The target is a DUF3196 family protein from Erysipelothrix.

Target sequence: MDNYYETCLTSIQMLIEERNEVKALELLDQELSMPYVPEPYFSNFKALRDTLRLDNAPNAKYFDDMDQISDALLGNDNLKHKALISLERMNLRAVIDDLQSILMDKRIDDWLKKQIVFYLMDQSIDATLTIHLKSGIHELDILKLENPIGSKVYLNCLDDLVSTLESDNPSLLMLCIAELDQQVLEYFPQHFDSIASNDVLKRVKGYLDRG

Starting minibinder sequence: SNKENKDMLKELFEIVQKASPDIAKDAVDLMENFLGMPVEEFTYKDLAWGAFDLVGFMRKKNQ

In silico complex, binder last:
């Protein structure tokens, strides 16, 4: 029978081969927290953990801690999106004081703050919060806000884009939806009176043609 | 569905790379981080956020 540490290392390596890196990290952290780990196993465990932490930190799907989320909102674009995914799945009532701090933090991009406001609206949070945007400081009564992404103007434009592109060019459709989202987020809390699908499509094609 | 998401992601990278190789490198780095997740966990929202960032980069480049 192999010794305890050889069995543990094999189990961790099998988890990594199976793409279960979260559980592999849990086992590595457990082993490395022990008061004594003999060589060469200490070095092997540490190398695996350091590699997995580096590979998984930028690609982590969820954060559970508001300190992690706050740091990620100041990170690269991947970390920003993972922070937003984590917030979407949280009970935001429980962390409203942390969110108020985030909304007033000048270092955090406007679009991130606006997406957090949309999550608050989706959860029907009964709160009045202040938000620091490039345009200034605004007071937002969450229950009174209207999400422009679900608006009639938005949905009519989306329906036109889908009708035009879904069968023939679904990749271009996805880019057009992204452009539509960028426009309405940039304008929020203002709302468009109308958005023409052909104007959205023309802008995206302009970006792609470069000529 | 998972195959469709992979094909769409590849097409999005190819479209941006033809239009603006410099922007495509930054966008590829972002989208590769999403690809580090198992395909079964890759959602339409993950693709939509990637496309949102690609268009955001293209908007800034064309200002």
């Amino acid at each position: 029978m192999d010794n305890y540490y050889e069995t543990c290392l094999t189990s961790i390596q099998m988890l990594i081969e199976e793409r279960n890196e979260v559980k592999a990290l849990e086992l590595l952290d457990q082993e490395l927290s022990m008061p004594y780990v003999p060589e060469p196993y200490f070095s092997n465990f540490k190398a695996l953990r350091d590699t997995l932490r580096l590979d998984n930190a930028p690609n982590a799907k969820y954060f559970d801690d508001m300190d992690q989320i706050s740091d990620a909102l100041l990170g690269n674009d991947n970390l920003k999106h993972k922070a937003l995914i984590s917030l979407e799945r949280m009970n935001l009532r429980a962390v409203i004081d942390d969110l108020q701090s985030i909304l007033m933090d000048k270092r955090i991009d406007d679009w991130l703050k606006k997406q957090i406001v949309f999550y608050l609206m989706d959860q029907s949070i009964d709160a009045t919060l202040t938000i620091h945007l490039k345009s200034g400081i605004h007071e937002l009564d969450i229950l009174k806000l209207e999400n422009p992404i679900g608006s009639k103007v938005y949905l009519n434009c989306l329906d036109d884009l889908v009708s035009t592109l879904e069968s023939d060019n679904p990749s271009l459709l996805m880019l057009c939806i992204a452009e539509l989202d960028q426009q309405v987020l940039e304008y929020f809390p203002q709302h468009f009176d109308s958005i023409a699908s052909n104007d959205v499509l023309k802008r995206v094609k302009g970006y792609l043609d470069r000529g | 569905s998972n195959k469709e998401n992979k094909d769409m992601l590849k097409e999005l990278f190819e479209i941006v790379q033809k239009a603006s190789p410099d922007i495509a490198k930054d966008a590829v780095d972002l989208m590769e981080n999403f690809l580090g997740m198992p395909v079964e966990e890759f959602t339409y929202k993950d693709l939509a956020w990637g496309a949102f960032d690609l268009v955001g980069f293209m908007r800034k480049k064309n200002q």

All structures and outcomes here are computed predictions, and none has been tested experimentally.

## Variant 1

Problem: Is the binder variant p.Leu30Gly likely to gain or lose affinity?

Solution: It is likely to lose affinity, so the starting design remains the current lead. Leu30, in binder helix 2, rests against target Asp77, and with glycine no reliable binding pose emerges. Removing the side chain probably costs packing, and glycine may also loosen the helix.

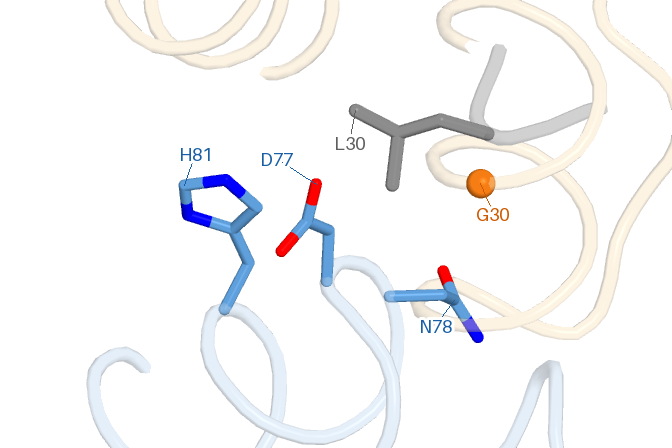
The p.Leu30Gly swap on the earlier pose, with the old side chain gray, the new residue orange, and target Asp77, Asn78 and His81 blue. Each close-up shows one of several predicted models, with close polar atoms joined by dashes; the text counts only contacts that most of the models share.

## Variant 2

Problem: Should p.Phe52Gln go into affinity maturation?

Solution: No; it is predicted to undermine binding. Phe52, in binder helix 3, nestles among target Trp111, Asp181, Gln182 and Leu185, with a backbone hydrogen bond to Gln182. The glutamine variant cannot be placed with confidence, suggesting that a flexible polar side chain is a poor substitute for the aromatic ring.

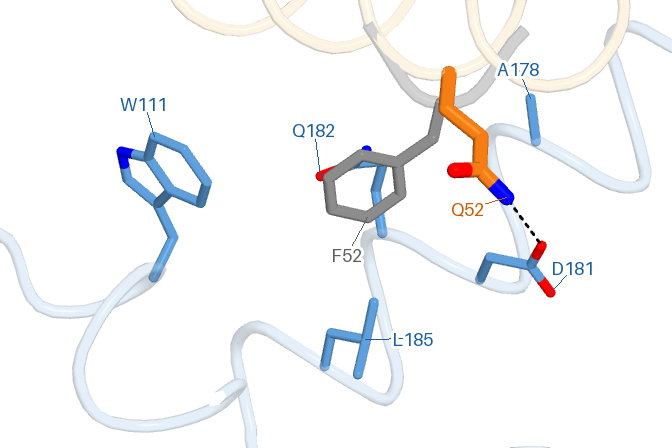
The p.Phe52Gln swap beside target Trp111, Asp181, Gln182 and Leu185.

## Variant 3

Problem: Are p.Ala19Thr, p.Asn33Met and p.Phe52Ile together a gain, a loss or a wash?

Solution: A predicted loss. In the current lead, Ala19 in helix 1 touches target Leu208, Asn33 in helix 2 touches target Asn78, and Phe52 lies against target Trp111. The variant's pose is uncertain. Losing the aromatic ring is a plausible cause, but the swaps cannot be separated.

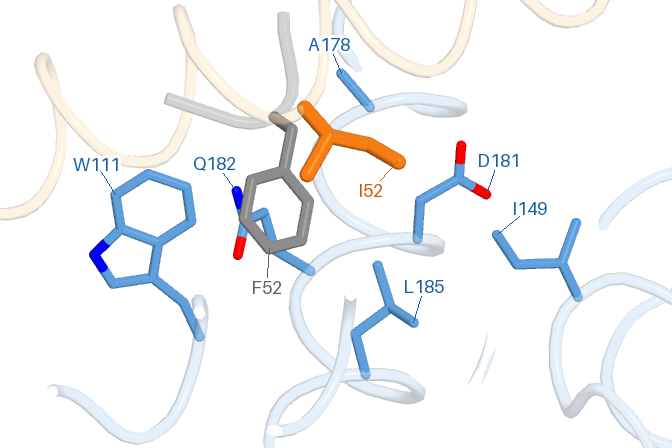
The p.Phe52Ile swap with target Trp111, Ile149, Gln182 and Leu185.

## Variant 4

Problem: Where does the p.Ala19Gln, p.Ser20Glu and p.Gly56His variant land relative to the current lead?

Solution: Below it in the predictions. Beforehand, binder Ala19 meets target Leu208, binder Ser20 sits in a loop without a lasting contact, and Gly56 in binder helix 3 grazes target Gln182. Every swap adds bulk, so crowding is possible, but there is no dependable pose to confirm it.

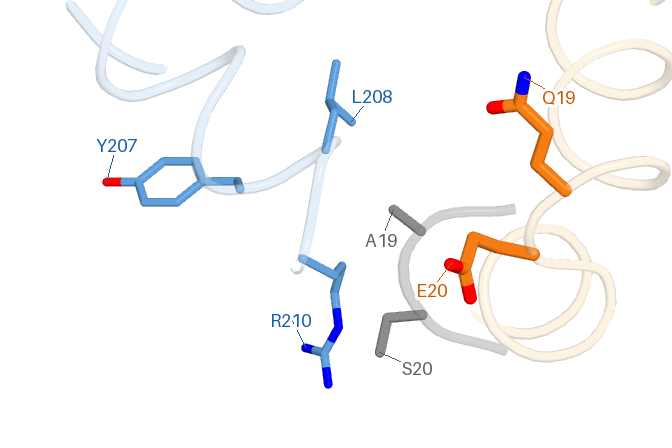
The p.Ala19Gln and p.Ser20Glu swaps on the earlier pose, near target Tyr207, Leu208 and Arg210.

## Variant 5

Problem: Is the effect of p.Ala19Pro on affinity positive, negative or null?

Solution: About null, as modelled, and the swap is not kept. Binder Ala19 touches target Leu208, whereas Pro19 has no consistent partner and the pose shifts. The alanine's contact therefore seems dispensable.

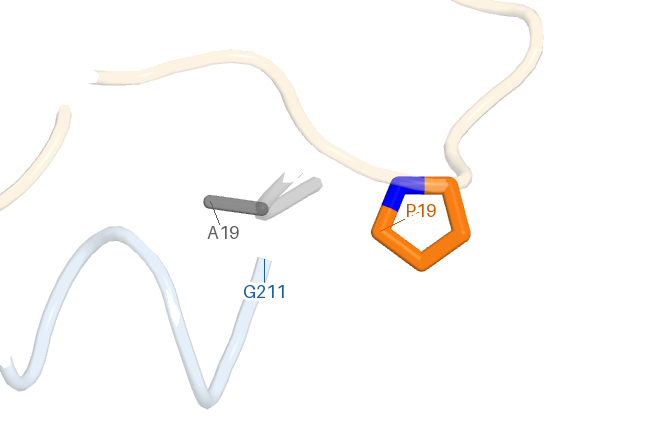
The p.Ala19Pro swap near target Gly211, with the old binder laid onto the new pose.

## Variant 6

Problem: What happens to binding with p.Leu47Tyr?

Solution: It is expected to weaken. Leu47, in binder helix 3, makes a hydrophobic contact with target Met174, and the tyrosine variant finds no convincing pose. A larger, rigid ring with a polar tip may not fit where leucine does.

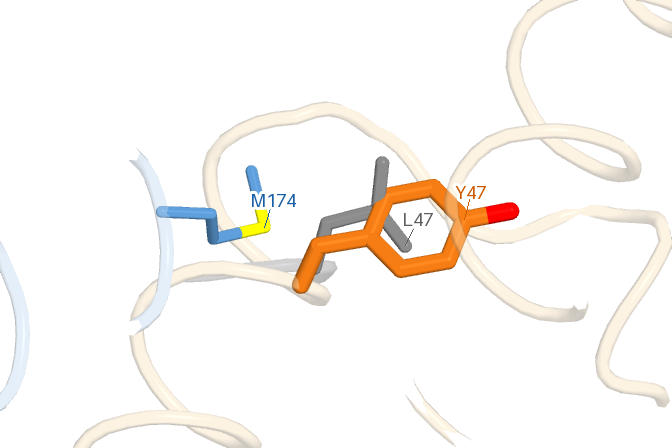
The p.Leu47Tyr swap on the earlier pose, beside target Met174.

## Variant 7

Problem: Is a variant with p.Ile15Ala, p.Asp46Glu and p.Phe52Trp likely to gain or lose affinity?

Solution: It is likely to lose affinity. In the current lead, Ile15 in helix 1 leans on target Leu208, Asp46 in helix 3 brushes target Ile85, and Phe52 sits against target Trp111 and Leu185. The variant has no reliable pose. Alanine may remove useful hydrophobic packing, but no single swap can be blamed.

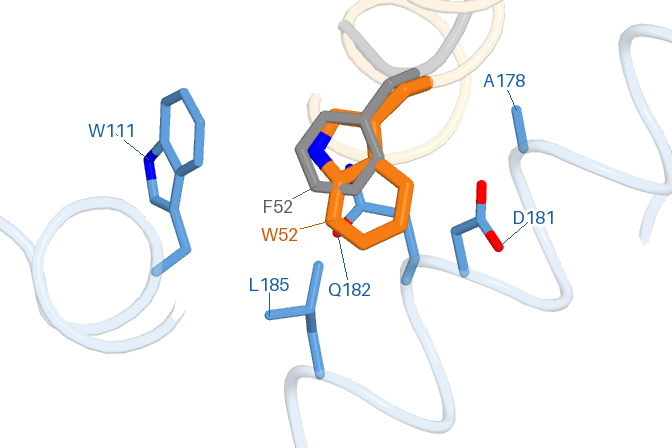
The p.Phe52Trp swap on the earlier pose, among target Trp111, Asp181, Gln182 and Leu185.

## Variant 8

Problem: Should p.Leu30Asn be carried into affinity maturation?

Solution: No; it is predicted to impair binding, and the starting design is still the current lead. Binder Leu30 lies against target Asp77, while the asparagine variant's placement is unresolved. Asparagine is broadly similar in shape but polar, so leucine's hydrophobicity or its preference for helices may matter.

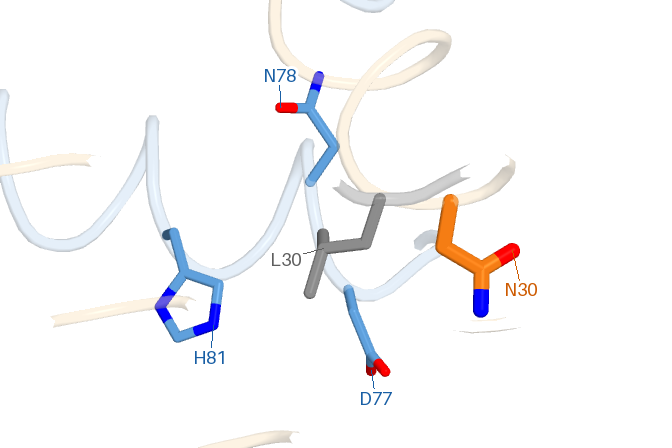
The p.Leu30Asn swap on the earlier pose, with target Asp77, Asn78 and His81.

## Variant 9

Problem: Is p.Gly36Ser a gain, a loss or a wash?

Solution: A large predicted gain, and this variant becomes the current lead. Neither glycine nor serine at this position in binder helix 2 holds a steady contact with the target, so direct contacts do not explain the result. Elsewhere, a close approach between the negative charges of binder Asp53 and target Asp77 disappears. Serine may restrain the backbone and help the binder settle, though that is only an inference.

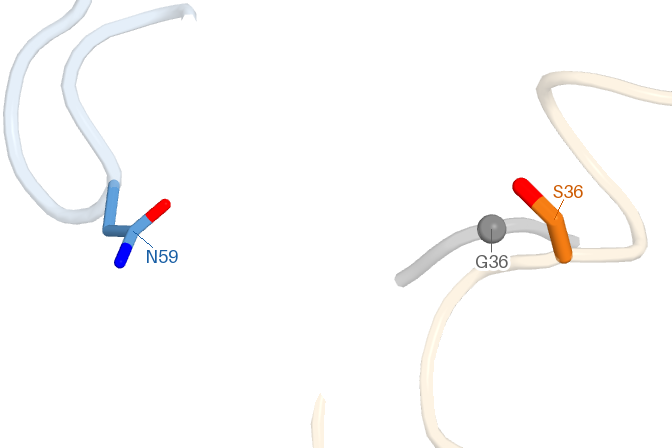
The p.Gly36Ser swap with target Asn59.

## Variant 10

Problem: Where does p.Arg59Leu land relative to the current lead?

Solution: On par in the predictions, so Arg59 stays. In binder helix 3, it forms salt bridges with target Glu179 and Glu186 but also lies near the positive target Arg203. Leucine gives up these charge interactions while still touching target Gln182 and Tyr207. Lost attraction and relieved repulsion may offset each other.

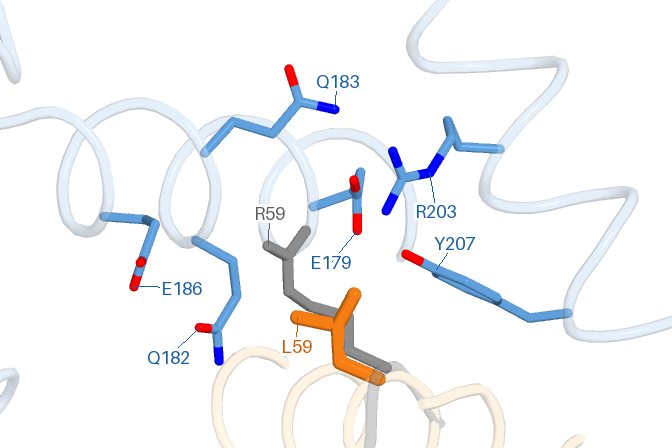
The p.Arg59Leu swap among target Glu179, Gln182, Glu186, Arg203 and Tyr207.

## Variant 11

Problem: Is the combined effect of p.Ala19Lys, p.Leu30His and p.Lys45Leu on affinity positive, negative or null?

Solution: Strongly negative, as computed. Binder Lys19 keeps the contact with target Leu208 and adds a backbone-to-backbone hydrogen bond with target Gly211. Binder His30 touches target Asp77 and Asn78, as leucine does in the current lead. In binder helix 3, Leu45 loses the lysine's salt bridge to target Glu88. That loss or the more polar residue at position 30 could contribute, but neither is tested alone here.

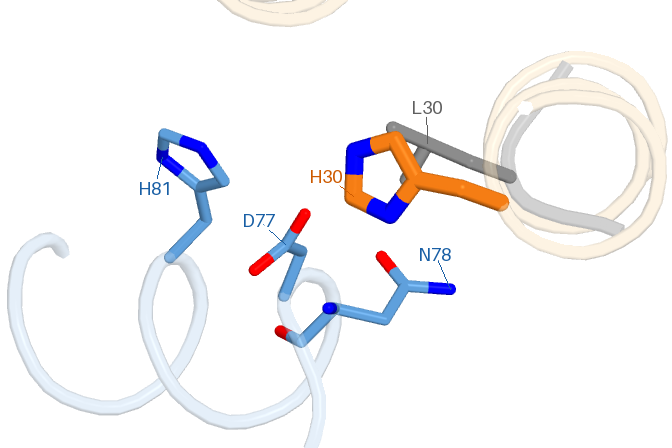
The p.Leu30His swap beside target Asp77, Asn78 and His81.

## Variant 12

Problem: What happens to binding with p.Ala48Arg?

Solution: Predicted binding is roughly unchanged, and the swap is left out. Ala48, in binder helix 3, only skims target Met174. Arginine reaches further, hydrogen bonding to target Tyr154, lying against Ile177 and forming a salt bridge with Asp181. The cost of ordering a long charged side chain and stripping away its water may cancel those additions.

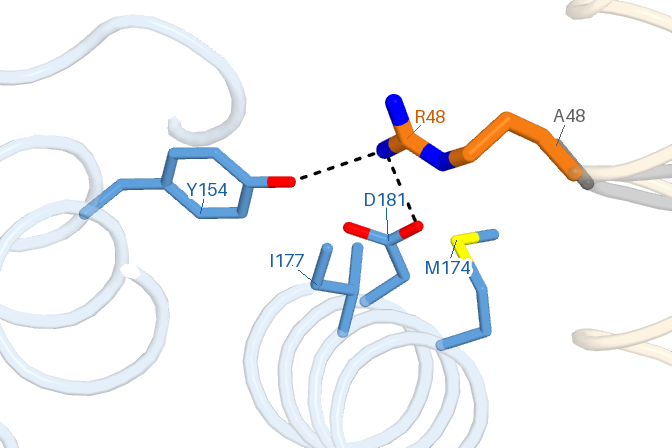
The p.Ala48Arg swap with target Tyr154, Met174, Ile177 and Asp181.

## Variant 13

Problem: Is a variant with p.Ser20Tyr, p.Ala27Leu and p.Asp53Tyr likely to gain or lose affinity?

Solution: It is likely to gain affinity, and these swaps join Ser36 in the current lead. In the binder loop, Ser20 only grazes target Gly211, whereas Tyr20 rests on target Tyr207 and Gly211 and hydrogen bonds to the Tyr207 backbone. Leu27, in binder helix 2, just reaches target Asp77, where alanine has no steady contact. In binder helix 3, Tyr53 keeps the aspartate's hydrogen bond and packing with target His81 and adds contact with target Trp111.

The extra aromatic packing plausibly helps, although the credit cannot be divided. The predicted gain comes even as binder Asp26 approaches the like charge of target Asp77.

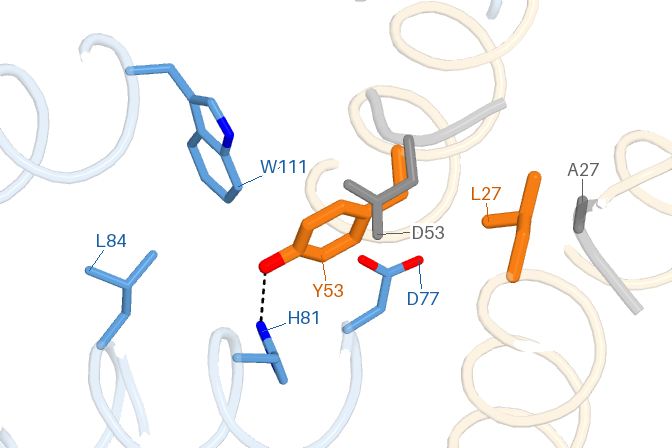
The p.Asp53Tyr and p.Ala27Leu swaps with target Asp77, His81, Leu84 and Trp111.

## Variant 14

Problem: Should p.Lys45Arg, p.Phe52Trp and p.Tyr53Phe go into affinity maturation?

Solution: They are optional; modelled binding seems unaffected, and the current lead stands. Binder Arg45 preserves the salt bridge to target Glu88, and binder Trp52 keeps the phenylalanine's contacts. Binder Phe53 loses the hydrogen bond to target His81 but still lies against it and target Trp111, and also meets target Asp77. The ring may matter more than the hydroxyl at position 53.

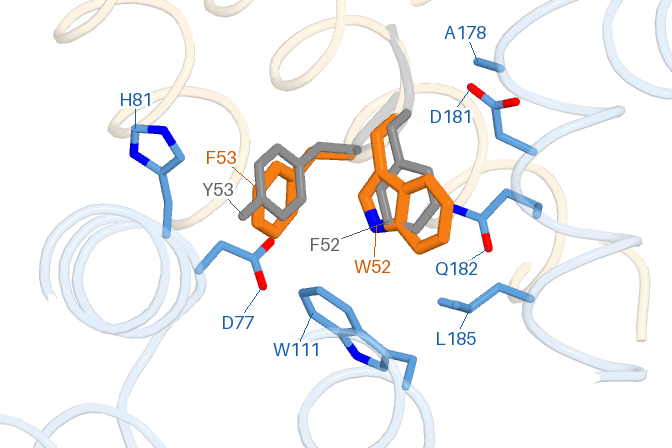
The p.Phe52Trp and p.Tyr53Phe swaps among target Asp77, His81, Trp111, Gln182 and Leu185.

## Variant 15

Problem: Is p.Glu11Leu a gain, a loss or a wash?

Solution: A predicted wash, so Glu11 stays. In binder helix 1, glutamate hydrogen bonds to target Ser171, while leucine simply rests against it. Either the bond contributes little or the packing makes up for it.

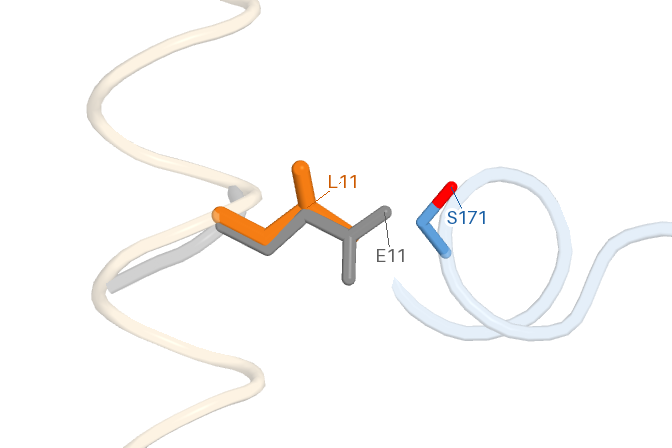
The p.Glu11Leu swap beside target Ser171.

## Variant 16

Problem: Where does the p.Ala19Ser, p.Leu30Val and p.Lys45Arg variant land relative to the current lead?

Solution: Far below it in the predictions. The pose shifts, and binder Ser19 adds a hydrogen bond to the backbone of target Leu208. Binder Val30 loses the leucine's contacts with target Asp77, Asn78 and His81, and binder Arg45 hardly reaches target Glu88, the lysine's salt-bridge partner. Valine is shorter than leucine and less suited to helices, making it a reasonable suspect, though its effect is not isolated.

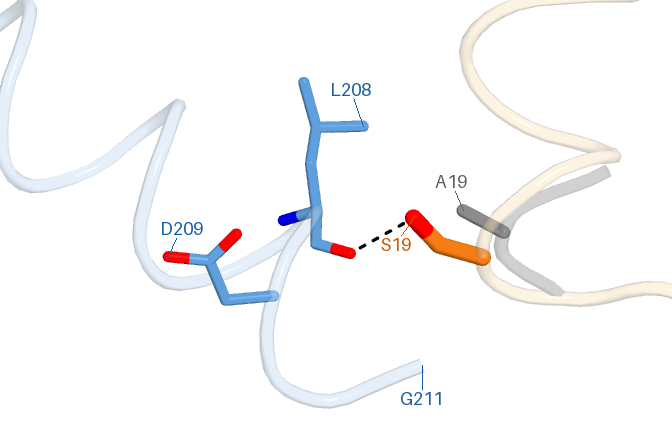
The p.Ala19Ser swap near target Leu208, Asp209 and Gly211, with the old binder laid onto the new pose.

## Variant 17

Problem: Is the effect of p.Lys45His on affinity positive, negative or null?

Solution: Essentially null, as computed, and the swap is not adopted. Binder Lys45 forms a salt bridge with target Glu88, which the shorter, mostly neutral histidine only brushes. The bridge thus seems dispensable here, casting doubt on it as the main cause of variant 11's large predicted loss.

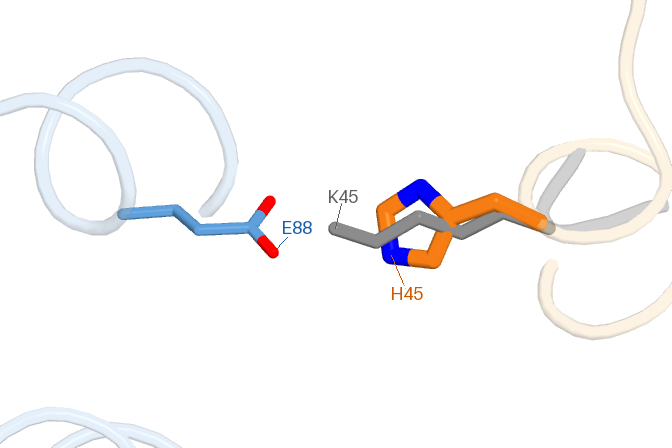
The p.Lys45His swap beside target Glu88.

## The resulting design

The best design overall is variant 13, carrying p.Ser20Tyr, p.Ala27Leu, p.Gly36Ser and p.Asp53Tyr. It is predicted to bind far better than the starting design, and its interface is modelled with confidence.

Final sequence: SNKENKDMLKELFEIVQKAYPDIAKDLVDLMENFLSMPVEEFTYKDLAWGAFYLVGFMRKKNQ

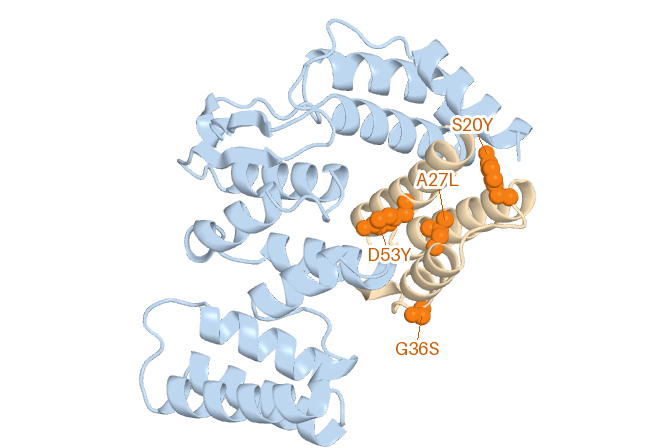
The whole final complex, with the target pale blue, the binder pale orange and the side chains that differ from the start as orange spheres.

## What the predictions favor

Binder helix 3 carries much of the modelled interface. Its Trp49, Phe52 and Tyr53 gather around target Trp111, with Trp49 and Tyr53 also meeting target His81. The predictions favor an aromatic ring at binder position 52, and leucine over tyrosine at 47, against target Met174. Binder Met8, Leu12, Ile15, Val55 and Met58 add hydrophobic contacts around target Met174, Leu175 and Leu208, although these, like Trp49, are not tested individually.

In binder helix 2, the predictions favor serine over glycine at 36, the only swap that helps when tried alone, and leucine at 30, facing target Asp77, Asn78 and His81. Binder Tyr20, Leu27 and Tyr53 are favored as a set. Binder positions 11, 19, 45, 48 and 59 each tolerate a single swap, and adding or removing salt bridges in those variants changes predicted binding little.

The predictions argue against removing the binder's ring at 52, putting tyrosine at 47, restoring glycine at 36 and replacing Leu30, since every variant lacking that leucine fares worse.